# Reading a nanobody's grip on a Serratia fimbrial protein, one change at a time

The target is a fimbrial protein from Serratia, a building block of the hair-like fibres that bacteria carry on their surface. The sequence used here may be only one domain of it.

Target sequence: MYFNRPFVGQLVIPETKILNIYMSKTKGSFSAVPISYVTFHGMITVPQSCSINAGQVINIDLGDMRSDTIATKGAMPSGKVKDVNVTLDCSNIAAGTKVLLSVNGQAAAGDNTALATNNKDIGIRLTDGQGATISPNSGRLPVTMDYSGTHQLGSSLMKVAPINVTGSMPIPGPFKAVAIINAELQ

The binder is a nanobody of 125 residues, numbered straight along the chain rather than by an antibody scheme.

Starting design: DVQLVESGGGLVQPGGSLRLSCAASGRSVSSYSMGWFRQAPGKEREFVVAILSSGDTLDAVSLEGRFTISRDNAKNTVYLQINSLRPEDTAVYYCASSGGSYIRNPFQPGGFAYWGQGTLVTVSS

Here is the predicted structure of the unmutated complex.
């Protein structure tokens, strides 16, 4: 199973409102009475950026498993849970900023709380360190941040495991999943 | 205006190969995420492959690596190479481009802002 690192969080500069300037200048009168004003309403912020796992692809090998250990819906083979330490290195993030991770990918057709694999009967269950499910696309995983340095460093534990998503015994063979991890700043 | 024009579709034999092209105008394909989706008759549009603005690629796991995306920045064109074609690959294939350089979810059509008209690929014996 593979996770691709997404391009994380390039801050999109908010639109800048530049209003037309109506100037009443000068000498002479004219009947097009001006109301002259200039309104600039724009904010230029320093770009915020984070890198996840130093920009490296996160590769997780679940190892071999027997089809009969993952044969019924919801079955998860023992010993196939892998811990994934997700680390962030951010810049220009204000202290106290909440950071959440999301995992985006194809959801399994038989269970949309699991990632799809190329085996229709096998999905990938993602959880936090307490066992709460992180559903693909909609789930969120908090990041513990340290604001004490010149960079704002974060960490979070995610667990990944195979799970039967259809109730049918999987056909033997290799399987994989792919997803993107995104950091969301609040 | 951003415009995407697909080409290269047609009738092919099972086991064959085909390369689709997506010529872009109004933006550089190197600066945005680009994707290929397909829609078989009576089915929803489904993800095939994407190339992110970073150059990283993603492919639908169910397609067993038979679909490869690439881009040629000099020609401002994105390609879809399809190998080992099967009858179930028969569909209209669409090129898509993200709204900005960042794309949150390239696995779903809603992650993309601009779409081509599509090109039909038919795989039959």
């Amino acid at each position: 199973m593979y996770f691709n690192r997404p391009f994380v969080g390039q801050l999109v500069i908010p639109e800048t409102k530049i209003l037309n300037i109506y100037m009443s200048k000068t000498k002479g009168s004219f009947s097009a009475v001006p109301i002259s004003y200039v309104t600039f309403h724009g904010m230029i912020t320093v770009p915020q950026s984070c890198s996840i796992n130093a920009g490296q692809v996160i590769n997780i090998d679940l190892g071999d498993m027997r089809s009969d250990t993952i044969a019924t819906k919801g079955a998860m083979p023992s010993g196939k849970v892998k811990d994934v330490n997700v680390t962030l290195d951010c810049s220009n993030i204000a202290a106290g900023t909440k950071v959440l991770l999301s995992v985006n990918g194809q959801a399994a057709a038989g269970d949309n709380t699991a990632l799809a694999t190329n085996n229709k009967d096998i999905g990938i269950r993602l959880t936090d360190g307490q066992g709460a499910t992180i559903s693909p696309n909609s789930g969120r995983l908090p990041v513990t941040m340290d604001y004490s340095g010149t960079h704002q460093l974060g960490s979070s534990l995610m667990k990944v495991a195979p799970i039967n998503v259809t109730g049918s015994m999987p056909i033997p063979g290799p399987f994989k999943a792919v997803a993107i991890i995104n950091a969301e700043l609040q | 205006d951003v415009q995407l024009v697909e080409s290269g579709g047609g009738l092919v034999q099972p086991g064959g190969s085909l390369r689709l092209s997506c010529a872009a105008s109004g933006r550089s394909v190197s600066s945005y995420s680009m994707g290929w989706f397909r829609q078989a008759p009576g089915k929803e549009r489904e993800f095939v492959v994407a190339i992110l603005s970073s150059g990283d690629t993603l492919d639908a796991v169910s397609l067993e690596g038979r679909f490869t995306i690439s881009r040629d920045n000099a020609k401002n064109t994105v390609y879809l190479q399809i190998n080992s074609l099967r009858p179930e690959d028969t569909a209209v294939y669409y090129c898509a481009s993200s709204g900005g350089s960042y794309i949150r979810n390239p696995f779903q059509p809603g992650g993309f802002a601009y779409w081509g008209q599509g090109t039909l690929v038919t795989v039959s014996s």

No laboratory data stand behind this post: the structures and the binding effects are all computational predictions.

In its modelled pose, the starting nanobody lies across strand residues and neighbouring loops of the target. Most of the contact comes from CDR3. The backbone of binder Arg104 hydrogen-bonds to target Asn182, while its side chain forms a salt bridge with target Glu184. Asn105 packs against target Asn104 and hydrogen-bonds to Asn137. Pro106 rests on Ile180, and Phe107 covers a patch running from Asn104 to Gln106 and from Val178 to Ile180. From CDR2, Leu58 also meets Ile180. Next to it, framework residue Val61 packs on Ala116, Thr117, Asn118 and Ala177, and its backbone hydrogen-bonds to Gln106.

Each mutant below is compared with the template, meaning the best design so far. A change is carried forward only if its mutant replaces the template.

## Phe107Asn

Phe107Asn: good idea or bad idea for binding? The change swaps a large aromatic side chain in CDR3 for a small polar one. In the template, Phe107 packs on target residues Asn104, Gly105, Gln106, Val178, Ala179 and Ile180.

Result: Bad idea; predicted binding drops sharply, and the template stays. The model finds no placement it trusts for the mutant, so no new contacts can be read. A likely reason is that asparagine is too small and too polar to replace the ring beside Val178, Ala179 and Ile180.

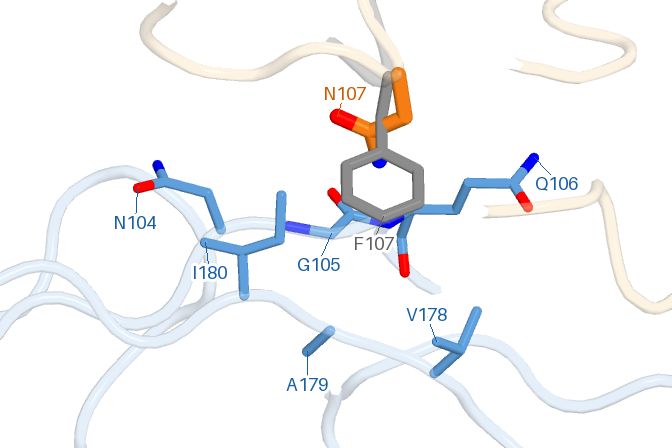
Phe107Asn laid onto the earlier design's pose, with the old side chain in gray, the new one in orange and target residues Asn104, Gly105, Gln106, Val178, Ala179 and Ile180 in blue. Throughout, dashed lines are the polar contacts of just the one model drawn; the text goes by what most predictions agree on, which may be fewer bonds.

## Asp59Tyr/Arg104Glu/Pro106Asn/Phe107Leu

Does Asp59Tyr/Arg104Glu/Pro106Asn/Phe107Leu disrupt the binder's association with the target? Asp59, in CDR2, only grazes target Gln106, Lys176 and Val178. The other three sit in CDR3: Arg104 pairs with Glu184, Pro106 packs on Ile180, and Phe107 covers its broad patch.

Result: Yes, association is predicted to be strongly disrupted, and the template is kept. Again the modelled pose is too uncertain to show what the new side chains touch. One plausible contributor is Arg104Glu, which would set a negative charge near the target's own negative Glu184. With four changes made together, the blame cannot be divided.

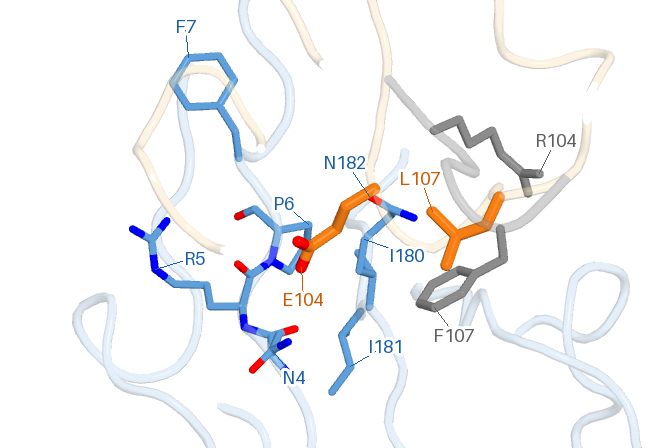
Arg104Glu and Phe107Leu laid onto the earlier design's pose, near target residues Asn4, Arg5, Pro6, Phe7, Ile180, Ile181 and Asn182.

## Asp56Thr

How does Asp56Thr rate as a modification to the binder's binding? It replaces a charged CDR2 side chain with a smaller, neutral one. Asp56 has no steady contact with the target in the template.

Result: Neutral, most likely; the prediction is about level with the template, which stays. Thr56 makes no steady contact either. The simplest inference is that this side chain has little direct part in the interface.

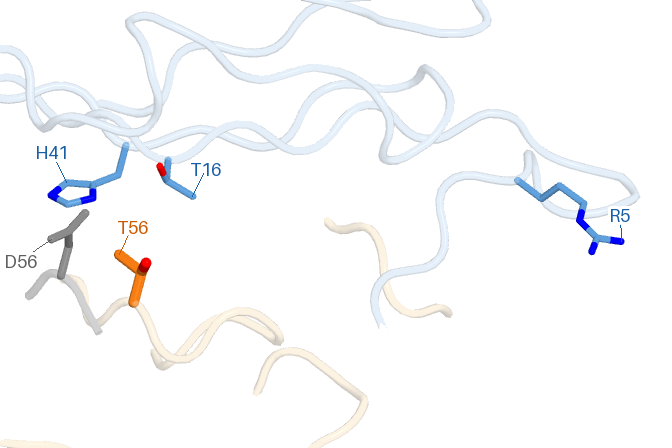
Asp56Thr in CDR2, with target residues Arg5, Thr16 and His41.

## Ser101Thr

What happens to binding of the target when the binder carries Ser101Thr? This CDR3 change adds one methyl group and keeps the hydroxyl. Ser101 has no steady target contact to begin with.

Result: Binding probably stays level, so the template is unchanged. Thr101 finds no lasting partner on the target, and so small an addition away from the main contacts would be expected to matter little.

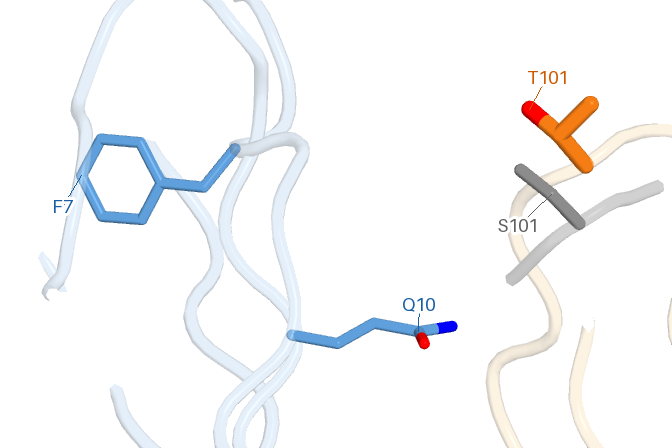
Ser101Thr in CDR3, with target residues Phe7 and Gln10.

## Tyr102Trp

Should we expect Tyr102Trp to leave binding to the target intact, or change it? One aromatic side chain gives way to a larger one. In the template, Tyr102 in CDR3 makes only a light touch on target Asn182.

Result: Leave it intact, by the prediction; the template stays. Trp102 still brushes Asn182 and adds a faint contact with target Thr45. Contacts this slight probably contribute little, which would fit the level outcome.

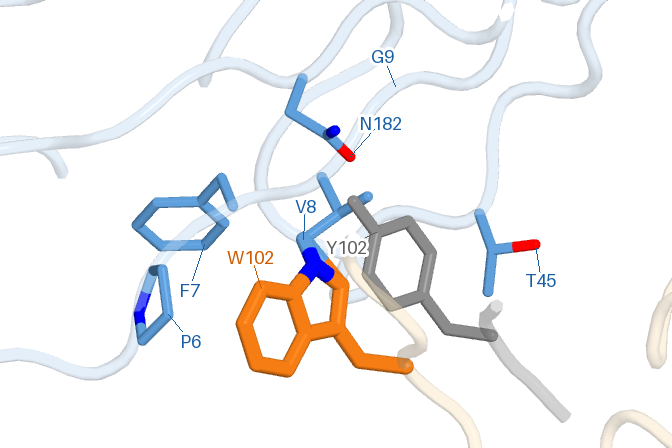
Tyr102Trp in CDR3, with target residues Pro6, Phe7, Val8, Gly9, Thr45 and Asn182.

## Leu52Thr/Arg104Lys/Asn105Leu/Phe107Tyr

What is the expected affinity change for the Leu52Thr/Arg104Lys/Asn105Leu/Phe107Tyr mutant? Leu52, in CDR2, lightly touches target Ile180. In CDR3, Arg104 holds Asn182 and Glu184, Asn105 meets Asn104 and Asn137, and Phe107 packs across its patch.

Result: A large decrease, so the template remains. The mutant has no reliable modelled pose and therefore no contacts to compare. Lysine keeps the positive charge at 104, so charge loss is not the explanation here. The hydroxyl that tyrosine adds may sit poorly beside Val178, Ala179 and Ile180, but the four changes cannot be separated.

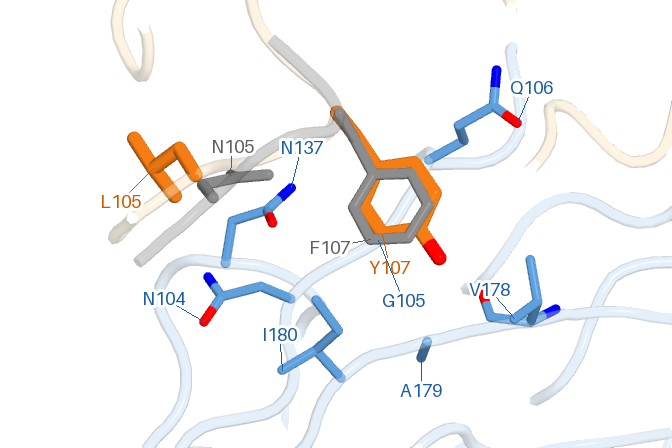
Phe107Tyr and Asn105Leu laid onto the earlier design's pose, with target residues Asn104, Gly105, Gln106, Asn137, Val178, Ala179 and Ile180.

## Tyr102His/Asn105Gln/Pro106Leu/Phe107Lys

Tyr102His/Asn105Gln/Pro106Leu/Phe107Lys: good idea or bad idea for binding? All four changes fall in CDR3. Tyr102 just grazes target Asn182, Asn105 packs on Asn104 and bonds to Asn137, Pro106 packs on Ile180, and Phe107 spreads over its patch.

Result: Bad idea; predicted binding falls steeply and the template holds. The model cannot place this mutant with confidence. Phe107Lys is a reasonable suspect, because it would put a charged side chain where an aromatic one met Val178, Ala179 and Ile180. The grouped changes leave that unproven.

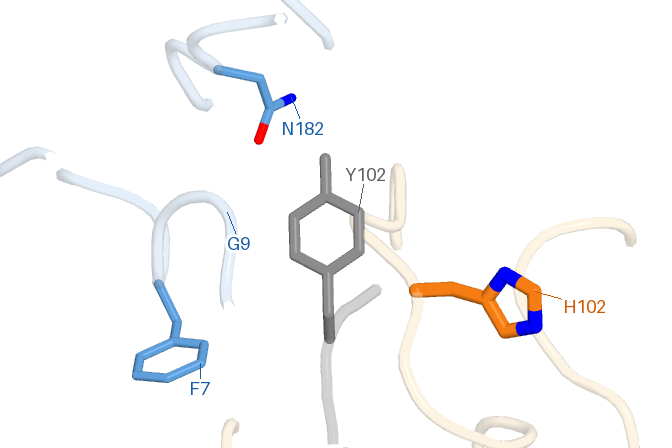
Tyr102His laid onto the earlier design's pose, with target residues Phe7, Gly9 and Asn182.

## Tyr102Ser/Arg104Tyr/Asn105Ser/Gln108Ser

Does Tyr102Ser/Arg104Tyr/Asn105Ser/Gln108Ser disrupt the binder's association with the target? These changes also lie in CDR3. Tyr102 lightly touches target Asn182, Arg104 makes the backbone bond to Asn182 and the salt bridge to Glu184, Asn105 contacts Asn104 and Asn137, and Gln108 brushes Asn137.

Result: Yes, association is predicted to be badly disrupted; the template stays. The pose shifts. Tyr104 packs on Asn182, keeps the backbone hydrogen bond there, and gains hydrogen bonds to target Ser102 and Glu184. Ser102 and Ser105 of the binder make only faint contacts, with Thr45 and Asn104, and Ser108 makes none that lasts. Losing arginine's positive charge opposite Glu184 may be part of the cost, though no one change can be singled out.

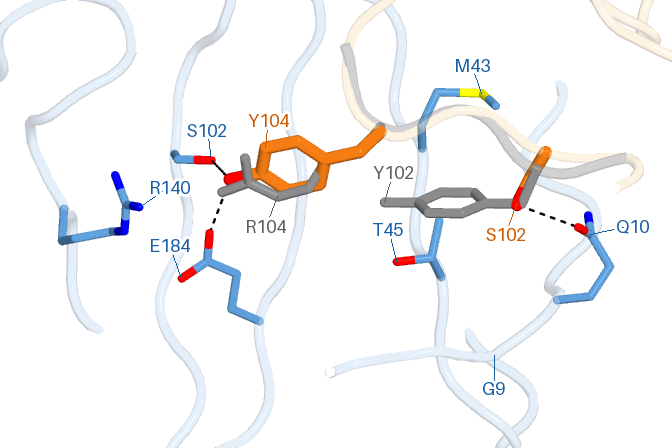
Arg104Tyr and Tyr102Ser, with the old binder laid onto the new pose and target residues Gly9, Gln10, Met43, Thr45, Ser102, Arg140 and Glu184.

## Asp59Lys/Ser101Asp/Tyr102Leu/Arg104Asp

How does Asp59Lys/Ser101Asp/Tyr102Leu/Arg104Asp rate as a modification to the binder's binding? In CDR2, Asp59 makes faint contacts with target Gln106, Lys176 and Val178. In CDR3, Ser101 has no steady partner, Tyr102 grazes Asn182, and Arg104 grips Asn182 and Glu184.

Result: Harmful, most likely, and by a large margin; the template is retained. No dependable pose emerges. Arg104Asp replaces a positive charge with a negative one near Glu184, so repulsion is a likely contributor, with the usual caution about combined changes.

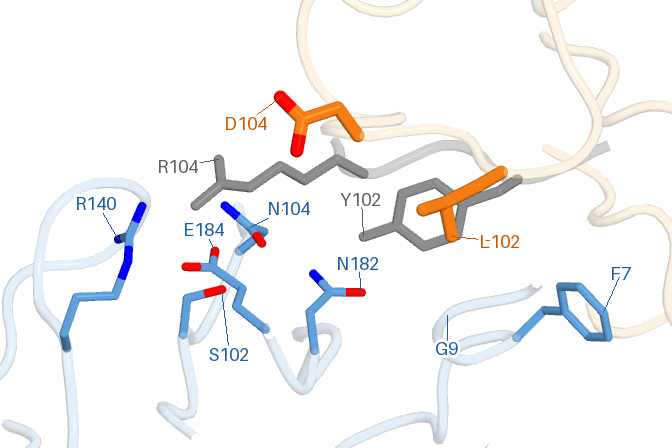
Arg104Asp and Tyr102Leu laid onto the earlier design's pose, with target residues Phe7, Gly9, Ser102, Asn104, Arg140, Asn182 and Glu184.

## Tyr102Arg

What happens to binding of the target when the binder carries Tyr102Arg? An aromatic CDR3 side chain becomes a long, positively charged one. Tyr102 has only its light touch on target Asn182.

Result: Binding probably stays level, and the template stands. Arg102 makes no steady contact with the target. The lost touch was slight, which probably explains why losing it costs so little.

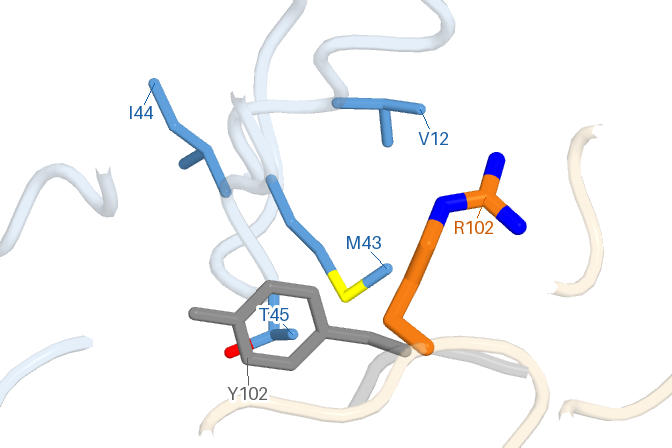
Tyr102Arg, with the old binder laid onto the new pose and target residues Val12, Met43, Ile44 and Thr45.

## Asn105Thr

Should we expect Asn105Thr to leave binding to the target intact, or change it? The CDR3 change trades an amide side chain for a smaller one with a hydroxyl and a methyl group. Asn105 packs on target Asn104 and hydrogen-bonds to Asn137.

Result: Change it, for the better, according to the prediction. This mutant becomes the template, and Thr105 is carried forward. Thr105 still packs on Asn104 but no longer bonds to Asn137. As the pose shifts, Arg104 packs on Asn182, and the side chain of Gln108 gains hydrogen bonds to Asn104 and to the backbone of Gly105. Those new bonds may more than repay the lost one.

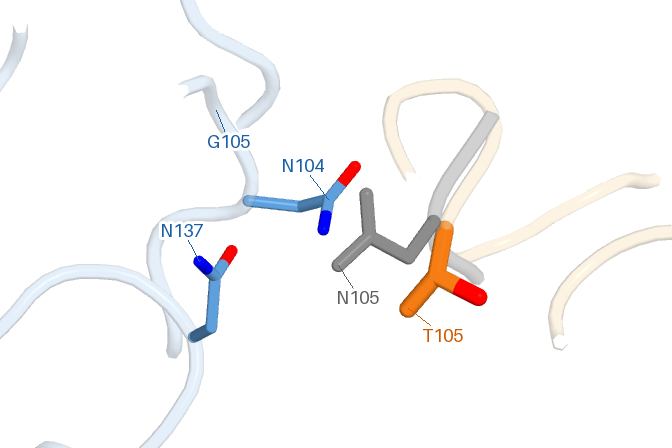
Asn105Thr in CDR3, with target residues Asn104, Gly105 and Asn137.

## Tyr102Gln

What is the expected affinity change for the Tyr102Gln mutant, now built on the Thr105 template? The change replaces an aromatic ring with a flexible polar side chain. In this template's pose, Tyr102 has no steady target contact.

Result: None to speak of, so the Thr105 design remains the template. The pose shifts and Gln102 packs on target Phe7. That contact brings no predicted gain, perhaps because a polar side chain is a modest partner for an aromatic ring.

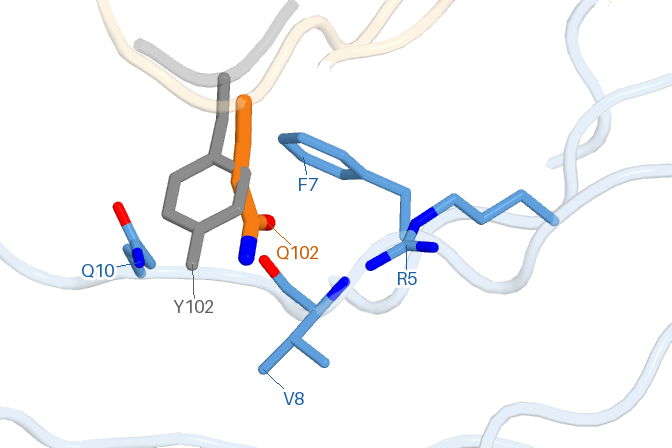
Tyr102Gln in CDR3, with target residues Arg5, Phe7, Val8 and Gln10.

## Ser54Arg/Thr57Ser/Asp59Ser/Tyr102Glu

Ser54Arg/Thr57Ser/Asp59Ser/Tyr102Glu: good idea or bad idea for binding? The first three changes are in CDR2 and the last is in CDR3. Ser54, Thr57 and Tyr102 have no steady target contacts in the template, while Asp59 lightly touches Gln106 and Val178.

Result: Good idea; predicted affinity rises. All four changes are carried forward with Thr105 in a new template. Arg54 now packs on target Met43 and Glu102 on Thr45. Ser59 keeps the same light touches as Asp59, and Ser57 remains without a steady contact. The added contacts on the Met43 to Thr45 loop may help, but the changes arrived together and none can claim the gain.

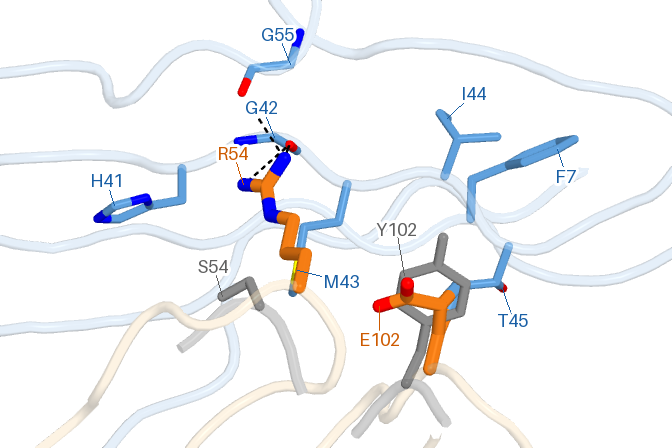
Tyr102Glu and Ser54Arg, with target residues Phe7, His41, Gly42, Met43, Ile44, Thr45 and Gly55.

## Gln108Val

Does Gln108Val disrupt the binder's association with the target? It replaces a polar CDR3 side chain with a nonpolar one. In the template, the side chain of Gln108 hydrogen-bonds to target Asn104 and to the backbone of Gly105.

Result: Yes, association is predicted to be severely disrupted, and the template is kept. The pose shifts, Val108 has no steady contact, and Arg104 no longer packs on Asn182. The likely reason is plain: valine's side chain cannot form the hydrogen bonds that glutamine made.

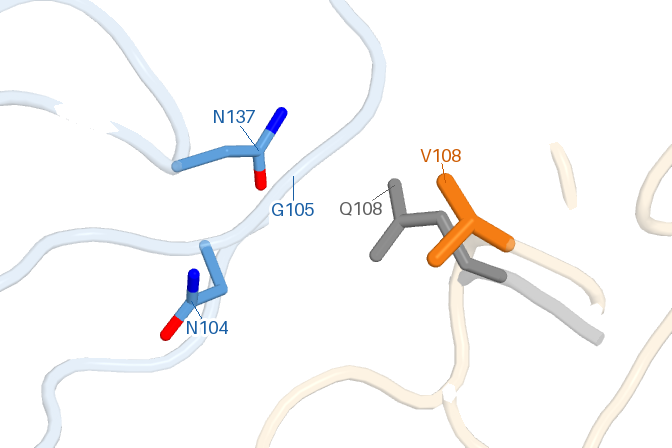
Gln108Val in CDR3, with target residues Asn104, Gly105 and Asn137.

## Ile103Phe

How does Ile103Phe rate as a modification to the binder's binding? The change puts a larger aromatic side chain in CDR3. Ile103 makes only a faint contact with target Val8.

Result: Harmful, most likely, with a large predicted loss; the template stays. Yet Phe103 packs on Met43, Asn104, Ile180 and Asn182, more of the target than Ile103 reached. The contacts do not explain the drop.

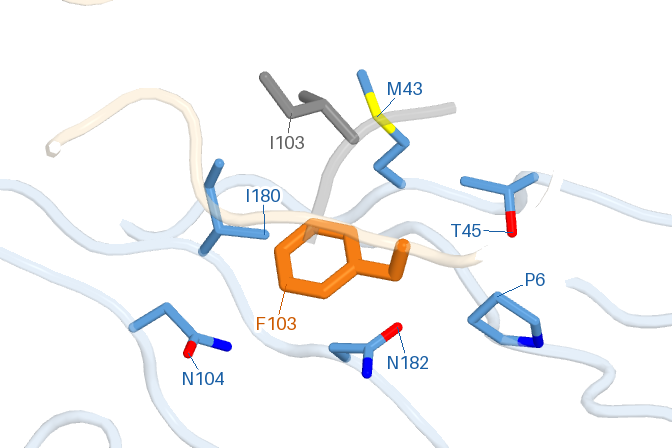
Ile103Phe, with the old binder laid onto the new pose and target residues Pro6, Met43, Thr45, Asn104, Ile180 and Asn182.

## The best design

The best design is the last template, carrying Ser54Arg, Thr57Ser, Asp59Ser, Tyr102Glu and Asn105Thr. It is predicted to bind better than the starting design, with a confident modelled interface.

Final design: DVQLVESGGGLVQPGGSLRLSCAASGRSVSSYSMGWFRQAPGKEREFVVAILSRGDSLSAVSLEGRFTISRDNAKNTVYLQINSLRPEDTAVYYCASSGGSEIRTPFQPGGFAYWGQGTLVTVSS

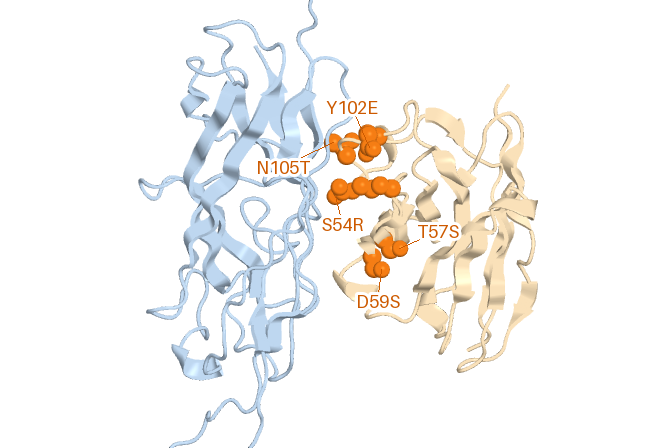
The whole final complex, with the target in pale blue, the binder in pale orange and the side chains that differ from the start as orange spheres.

## What this target wants from a binder

The predictions favor a CDR3 with a different job at each position. At 107, keep phenylalanine against Asn104 to Gln106 and Val178 to Ile180. Asparagine alone is predicted to be very costly, and leucine, tyrosine and lysine appear only in mutants that fare badly. At 104, keep arginine for Glu184 and Asn182. Every replacement, lysine included, sits in a failing combination, so the case is strong but not isolated; acidic residues look especially risky beside Glu184.

At 105, a small threonine against Asn104 is favored over asparagine. At 108, a side chain that can hydrogen-bond to Asn104 and Gly105 matters in the improved pose, and valine should be avoided. Position 103 is best left as isoleucine, since phenylalanine is predicted to hurt even while touching more of the target.

Position 102 is forgiving: tryptophan, arginine and glutamine each leave the prediction level. Glutamate there and arginine at 54 reach the Met43 to Thr45 loop and belong to an improved design, though their separate worth is unknown. Single changes at 56 and 101 made little difference. Pro106, Leu58 and Val61 hold steady contacts in the final model; Pro106 was changed only in combinations, and the other two never were, so keeping them is the cautious choice.